The target is a bacterial flavodoxin.

Target sequence: MKKISIIYGSCTDHTKDAAEQIAALLAEYSPEVLNVAECNAESFTSADFLILGTSTWGCGDLQDDWVDVLDQLKTTDLSGKRVALFGLGDSSSFSDTFVDGMGELYEFFSDKNCQIVGSVSADGYSFDSSRAFINDEFVGLPLDSDNEDHLTKERIVAWVGGLKSSL

Starting binder sequence: MSALYRRFERAFIEAADEFLRRGIPISARAMVEALRDRADGVTPAELRRALLRLTKDYAAEHGIPYPEQ

All structures and effects on binding described here are predictions, presumably reasonable guesses, and none has been measured.

Following A28G, predicted binding to the target is enhanced. The binder's Ala28, in helix 2, hydrogen bonds to the target's Asp61 through its backbone, and glycine keeps that bond. The contacts do not explain the gain, though removing the methyl group may ease a close approach. This mutant becomes the current lead.

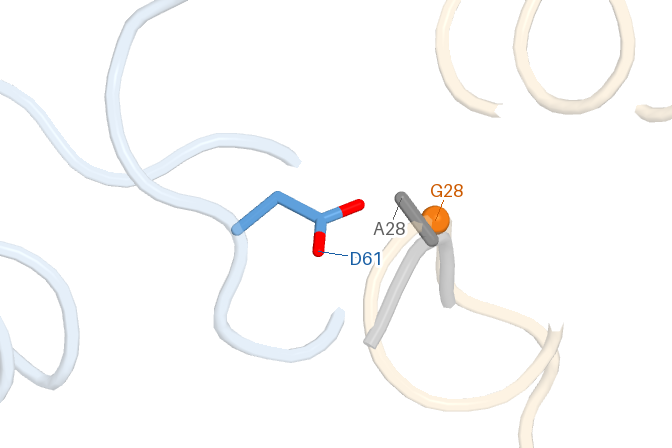
A28G beside the target's Asp61, with the old side chain in gray, the new one in orange and target residues in blue. These views use one predicted model apiece and draw its polar contacts as dashes; a bond that most other predictions lack is treated as absent in the text.

Once Q69N is made, the predicted interaction is undermined. Gln69, the binder's last residue, lies against the target's Thr56, Gly89, Asp90 and Phe94, and hydrogen bonds to the backbone of Thr56, Gly58 and Asp90. The mutant cannot be placed reliably on the target. Asparagine has the same amide but is one carbon shorter, so it may lack the reach. Gln69 stays.

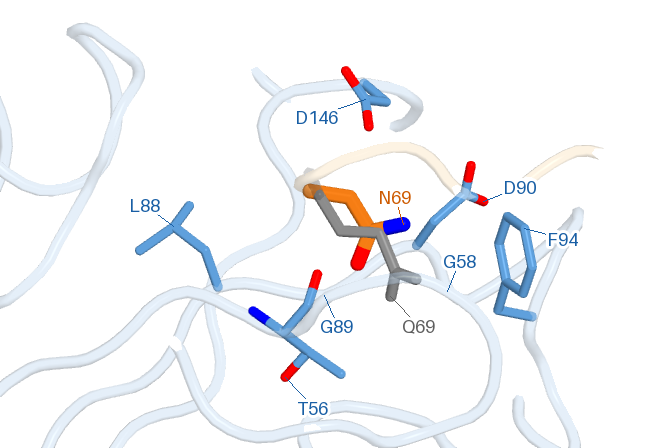
Q69N among target residues including Thr56, Gly58, Asp90 and Phe94.

With Y66E, computed binding weakens sharply. In the binder's C-terminal loop, Tyr66 rests on the target's Trp57 and Gly58 and hydrogen bonds to Asp61. No dependable arrangement emerges for the mutant. Glutamate probably fails to supply the broad aromatic face and hydrogen bond donor that suit this patch, and it would bring negative charge near the target's Asp61. The replacement is dropped.

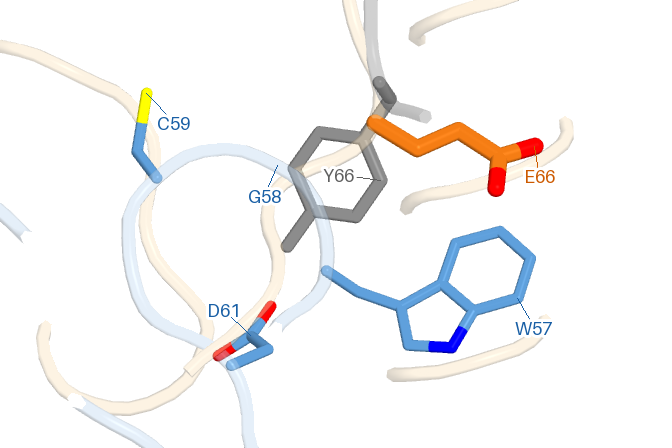
Y66E overlaid on the earlier pose, near the target's Trp57, Gly58 and Asp61.

Following S27D, binding is predicted to be reduced. Ser27, in the binder's loop just before helix 2, touches the target's Cys59, whereas the mutant's position is uncertain. The spot may have little room for anything larger than serine, and the target's nearby Asp61 could also repel a carboxylate. Serine is kept.

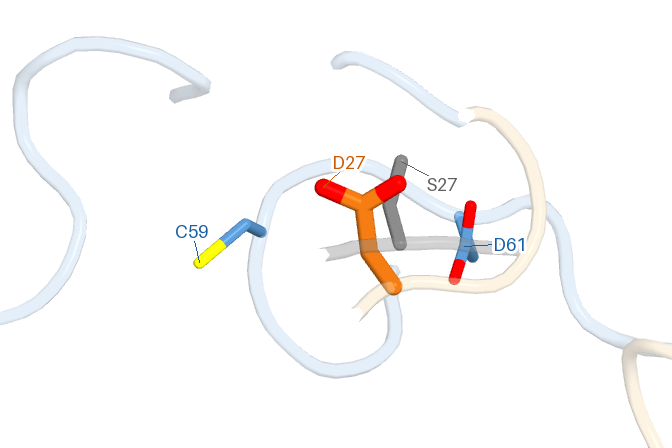
S27D near the target's Cys59 and Asp61.

Once E9R is made, the modelled interaction is about the same as in the current lead. Neither glutamate nor arginine at this position in the binder's helix 1 makes lasting contact with the target. Even a charge reversal seems to matter little away from the interface, and it is not carried forward.

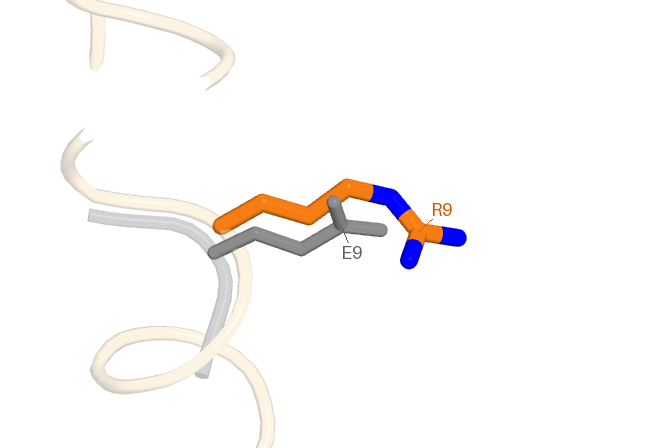
E9R, with no target residue close enough to be drawn.

With P25I and Y66K together, predicted binding weakens greatly. The binder's loop residue Pro25 had touched the target's Cys59, and Tyr66 had engaged Trp57, Gly58 and Asp61; the mutant has no trustworthy pose. Lysine might seem a good partner for an aspartate, but the poor showing of both charges at position 66 suggests that tyrosine's ring matters. The effect of P25I cannot be separated out, and both replacements are discarded.

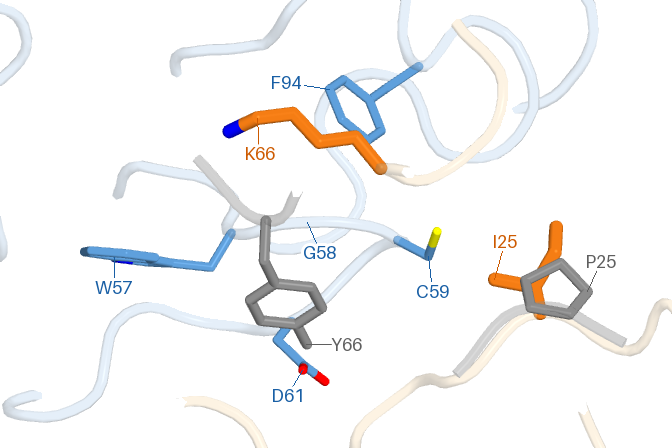
Y66K and P25I overlaid on the earlier pose, near the target's Trp57, Gly58, Cys59 and Asp61.

Following R48Y and E61A, predicted binding is greatly enhanced. In the binder's helix 3, Arg48 had leaned on the target's Val67 and formed a salt bridge with Glu104. Tyrosine keeps the Val67 contact and hydrogen bonds to both Glu104 and the backbone of Leu62, while the binder's Arg49 settles against the target's Asp68. The binder's position 61, in the same helix, has no stable target contact before or after. A rigid ring with a well-placed hydroxyl is a plausible source of the gain, but E61A may contribute. The double mutant becomes the current lead.

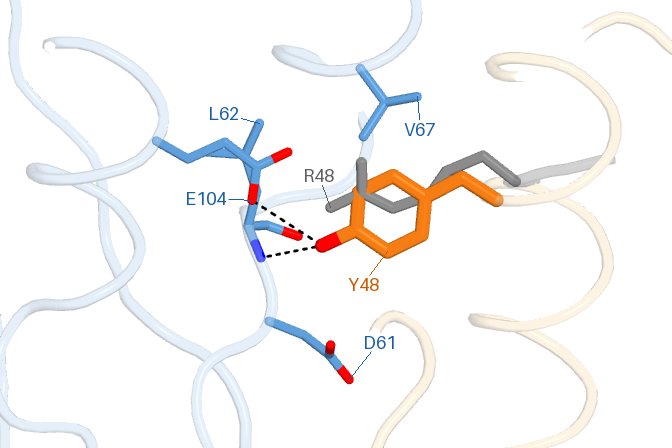
R48Y among the target's Asp61, Leu62, Val67 and Glu104.

Once P67R is made, the computed interaction is severely undermined. The binder's loop residue Pro67 sits against the target's Phe94 and shares a backbone hydrogen bond with Gly58. Arginine keeps that bond and adds salt bridges to Asp90 and Asp146, but gives up Phe94. Elsewhere, the binder's Tyr48 loses its bond to the target's Leu62, and its Arg29 meets the target's Arg131. Exposed salt bridges apparently cannot repay the loss of proline's packing and stiffness, so Pro67 stays.

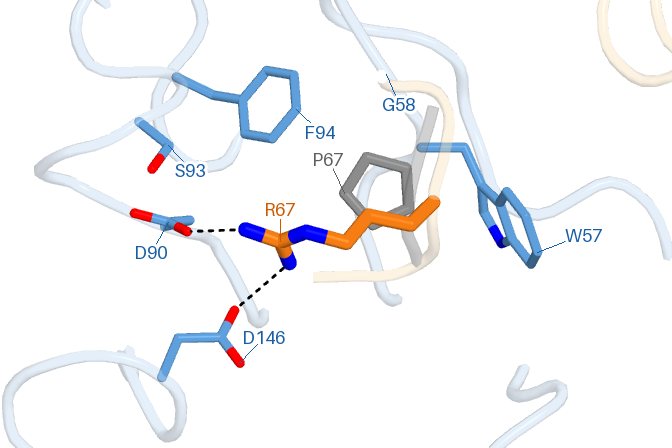
P67R near the target's Gly58, Asp90, Phe94 and Asp146.

With K56E, binding is expected to weaken markedly. Lys56, in the binder's helix 3, lies along the target's Trp57 and forms a salt bridge with Asp64. Glutamate loses both contacts and puts a like charge beside Asp64, which probably outweighs a new hydrogen bond from the binder's Tyr48 to the target's Asp61. Lysine is retained.

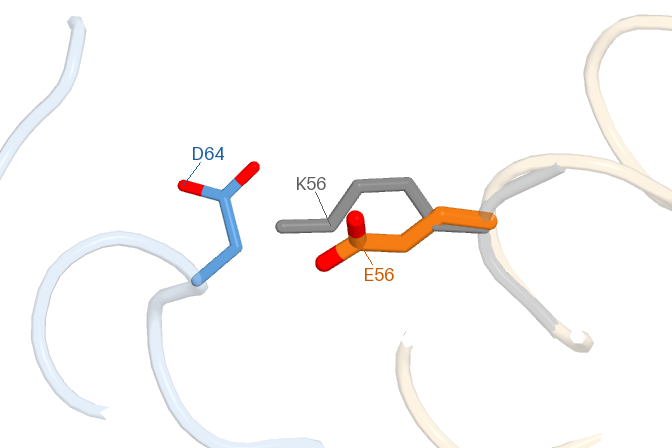
K56E beside the target's Asp64, with the old binder overlaid on the new pose.

Following M31L and A34V, modelled binding is enhanced. Both positions lie in the binder's helix 2, and neither touches the target consistently before or after, so the contacts offer no explanation. The new hydrophobic side chains may improve the binder's own packing, though their separate effects are unknown. Both join the current lead.

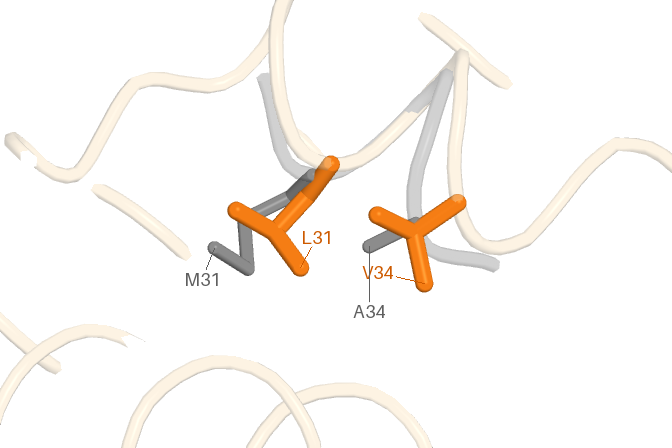
M31L and A34V, with no target residue close enough to be drawn.

Once E68D and Q69N are made, the predicted interaction is badly undermined. The binder's Glu68 nestles among the target's Ser10, Cys11, Thr12, Ser55 and Trp57, hydrogen bonding to the backbone of Cys11 and Thr12 and the side chains of Thr12 and Ser55. Gln69 holds the neighboring loops around the target's Thr56 and Asp90. Shortening both leaves no convincing pose, perhaps because their polar tips fall short. Q69N was already unfavorable alone, so the share due to E68D is unclear. Neither is kept.

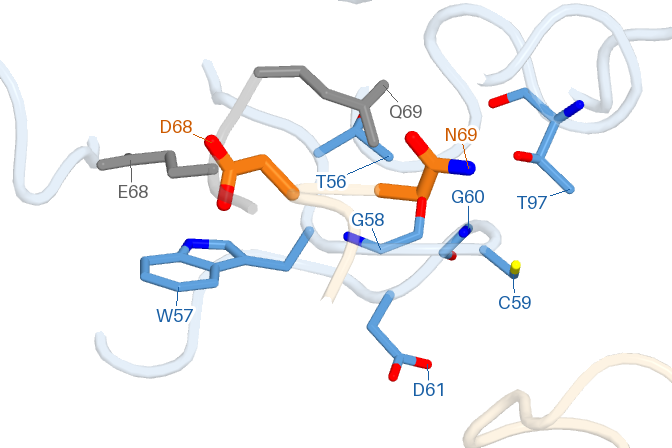
Q69N and E68D overlaid on the earlier pose, near the target's Thr56, Trp57 and Gly58.

With G28N and E68I, computed binding weakens steeply, and the binder's placement becomes uncertain. Gly28 had offered its backbone to the target's Asp61, where asparagine could crowd the approach. Isoleucine has no carboxylate to accept the hydrogen bonds that Glu68 received around the target's Cys11 and Thr12. Either replacement could be responsible, and both are set aside.

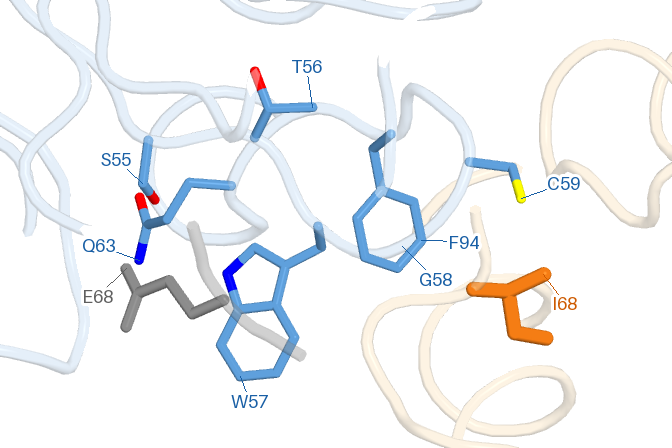
E68I overlaid on the earlier pose, near the target's Ser55, Thr56 and Trp57.

Following S27L and Y48F, predicted binding is greatly reduced, with no reliable structure for the complex. Leucine adds bulk where the binder's Ser27 met the target's Cys59. Phenylalanine keeps the ring that Tyr48 laid against the target's Leu62, Val67 and Glu104, but lacks the hydroxyl for bonding to Glu104 and the Leu62 backbone. Both are plausible costs that this mutant cannot tell apart. The current lead stands.

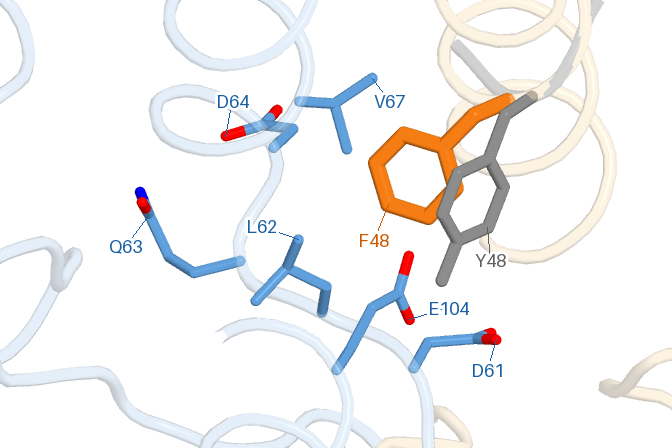
Y48F overlaid on the earlier pose, near the target's Leu62, Val67 and Glu104.

Once A45R and Q69N are made, the modelled interaction is heavily undermined. Ala45, in the binder's helix 3, had touched the target's Asp71. Arginine could in principle pair with that aspartate, but the mutant has no dependable pose to show it. Since Q69N alone probably loosens the hold near the target's Thr56 and Asp90, this says little about arginine itself. Both replacements are dropped.

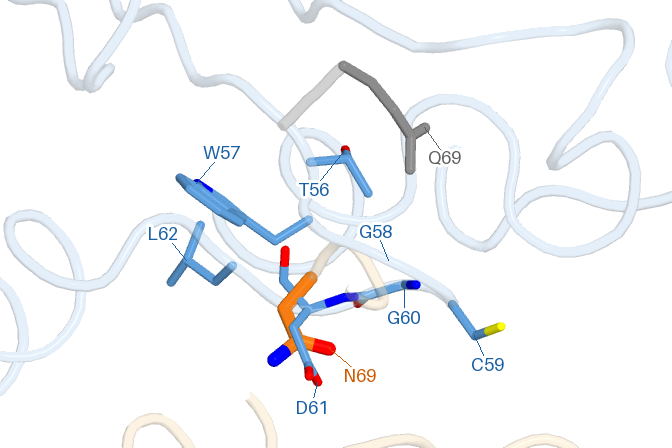
Q69N overlaid on the earlier pose, near the target's Thr56, Trp57 and Gly58.

With E68F, predicted binding weakens drastically, and the binder no longer docks convincingly. Here the loss of Glu68 is isolated. Its pocket, formed by the target's Ser10 to Thr12 and Ser55, presents backbone amides and hydroxyls suited to an anion, and a phenyl ring cannot satisfy them. Together with the aspartate and isoleucine mutants, this suggests that both charge and length matter. Glu68 stays.

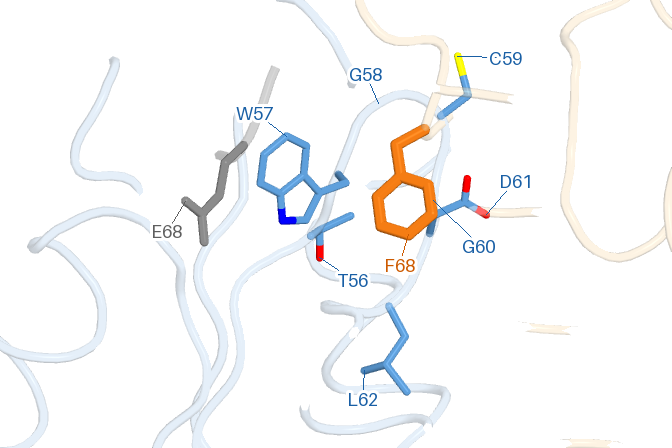
E68F overlaid on the earlier pose, near the target's Thr56, Trp57 and Gly58.

Following P25E and R49T, computed binding is much reduced. Glutamate at the binder's position 25 still touches the target's Cys59, though it lacks proline's rigidity. In helix 3, Arg49 had rested against the target's Asp68 and formed a salt bridge with it, while threonine offers only a hydrogen bond. The binder's Tyr48 also slips off the target's Leu62. Making the binder more negative against an acidic surface may explain the loss, but neither replacement can be singled out, and neither is kept.

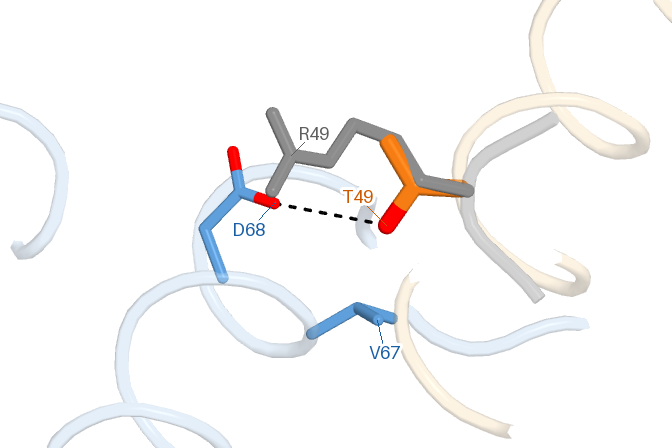
R49T near the target's Val67 and Asp68.

Once A45L is made, the predicted interaction is strengthened. The binder's Ala45 reached only the target's Asp71, whereas leucine also reaches Leu70. Further along helix 3, the binder's Arg49 and Leu52 now meet the target's Val67. The added nonpolar contact seems to outweigh a closer approach of the binder's Glu46 to the like-charged Asp71. This mutant becomes the current lead.

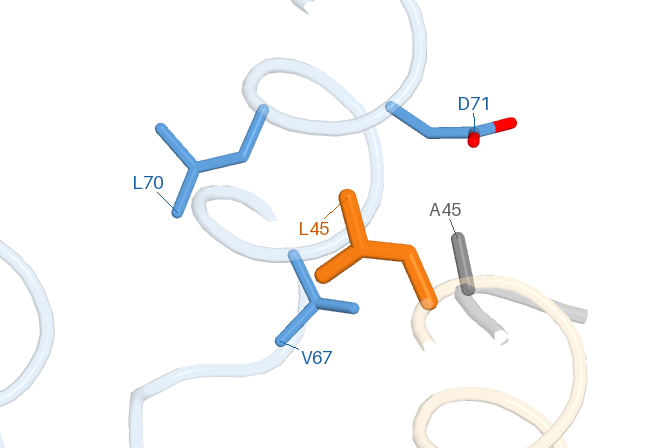
A45L beside the target's Val67, Leu70 and Asp71.

The best design overall carries A28G, M31L, A34V, A45L, R48Y and E61A. It is predicted to bind far better than the starting binder, with a confidently modelled interface.

Final binder sequence: MSALYRRFERAFIEAADEFLRRGIPISGRALVEVLRDRADGVTPLELYRALLRLTKDYAAAHGIPYPEQ

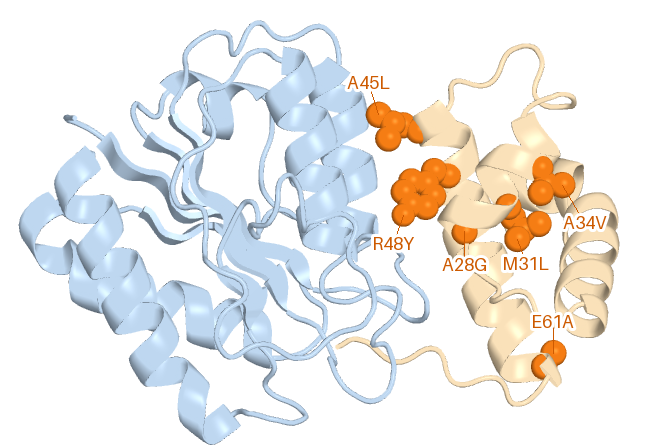
The whole final complex, with the target in pale blue, the binder in pale orange and side chains that differ from the start as orange spheres.

The predictions favor a binder whose C-terminal loop fits closely into the target's loops. That means tyrosine at 66 against the target's Trp57 and Asp61, proline at 67 against Phe94, glutamate at 68 in the pocket around Ser10 to Thr12, and glutamine at 69 reaching between Thr56 and Asp90.

Along the binder's helix 3, they favor leucines at 45 and 52 and tyrosine at 48, covering the target's Leu62, Val67 and Leu70, with the tyrosine also bonding to Glu104. Positive residues at 49 and 56 answer the target's Asp64 and Asp68. Near the target's Cys59 and Asp61, the favored binder keeps Pro25 and small residues at 27 and 28, with the backbone of Gly28 and Arg29 bonding to Asp61. Leu31 and Val34 appear to help indirectly, as a pair.

The predictions disfavor acidic replacements at binder positions 27, 56 and 66, shortening Gln69, putting a hydrophobic side chain in place of Glu68, and trading the packing of Pro67 for salt bridges. Although this target surface is acidic, positive charge appears useful only where it also preserves the fit.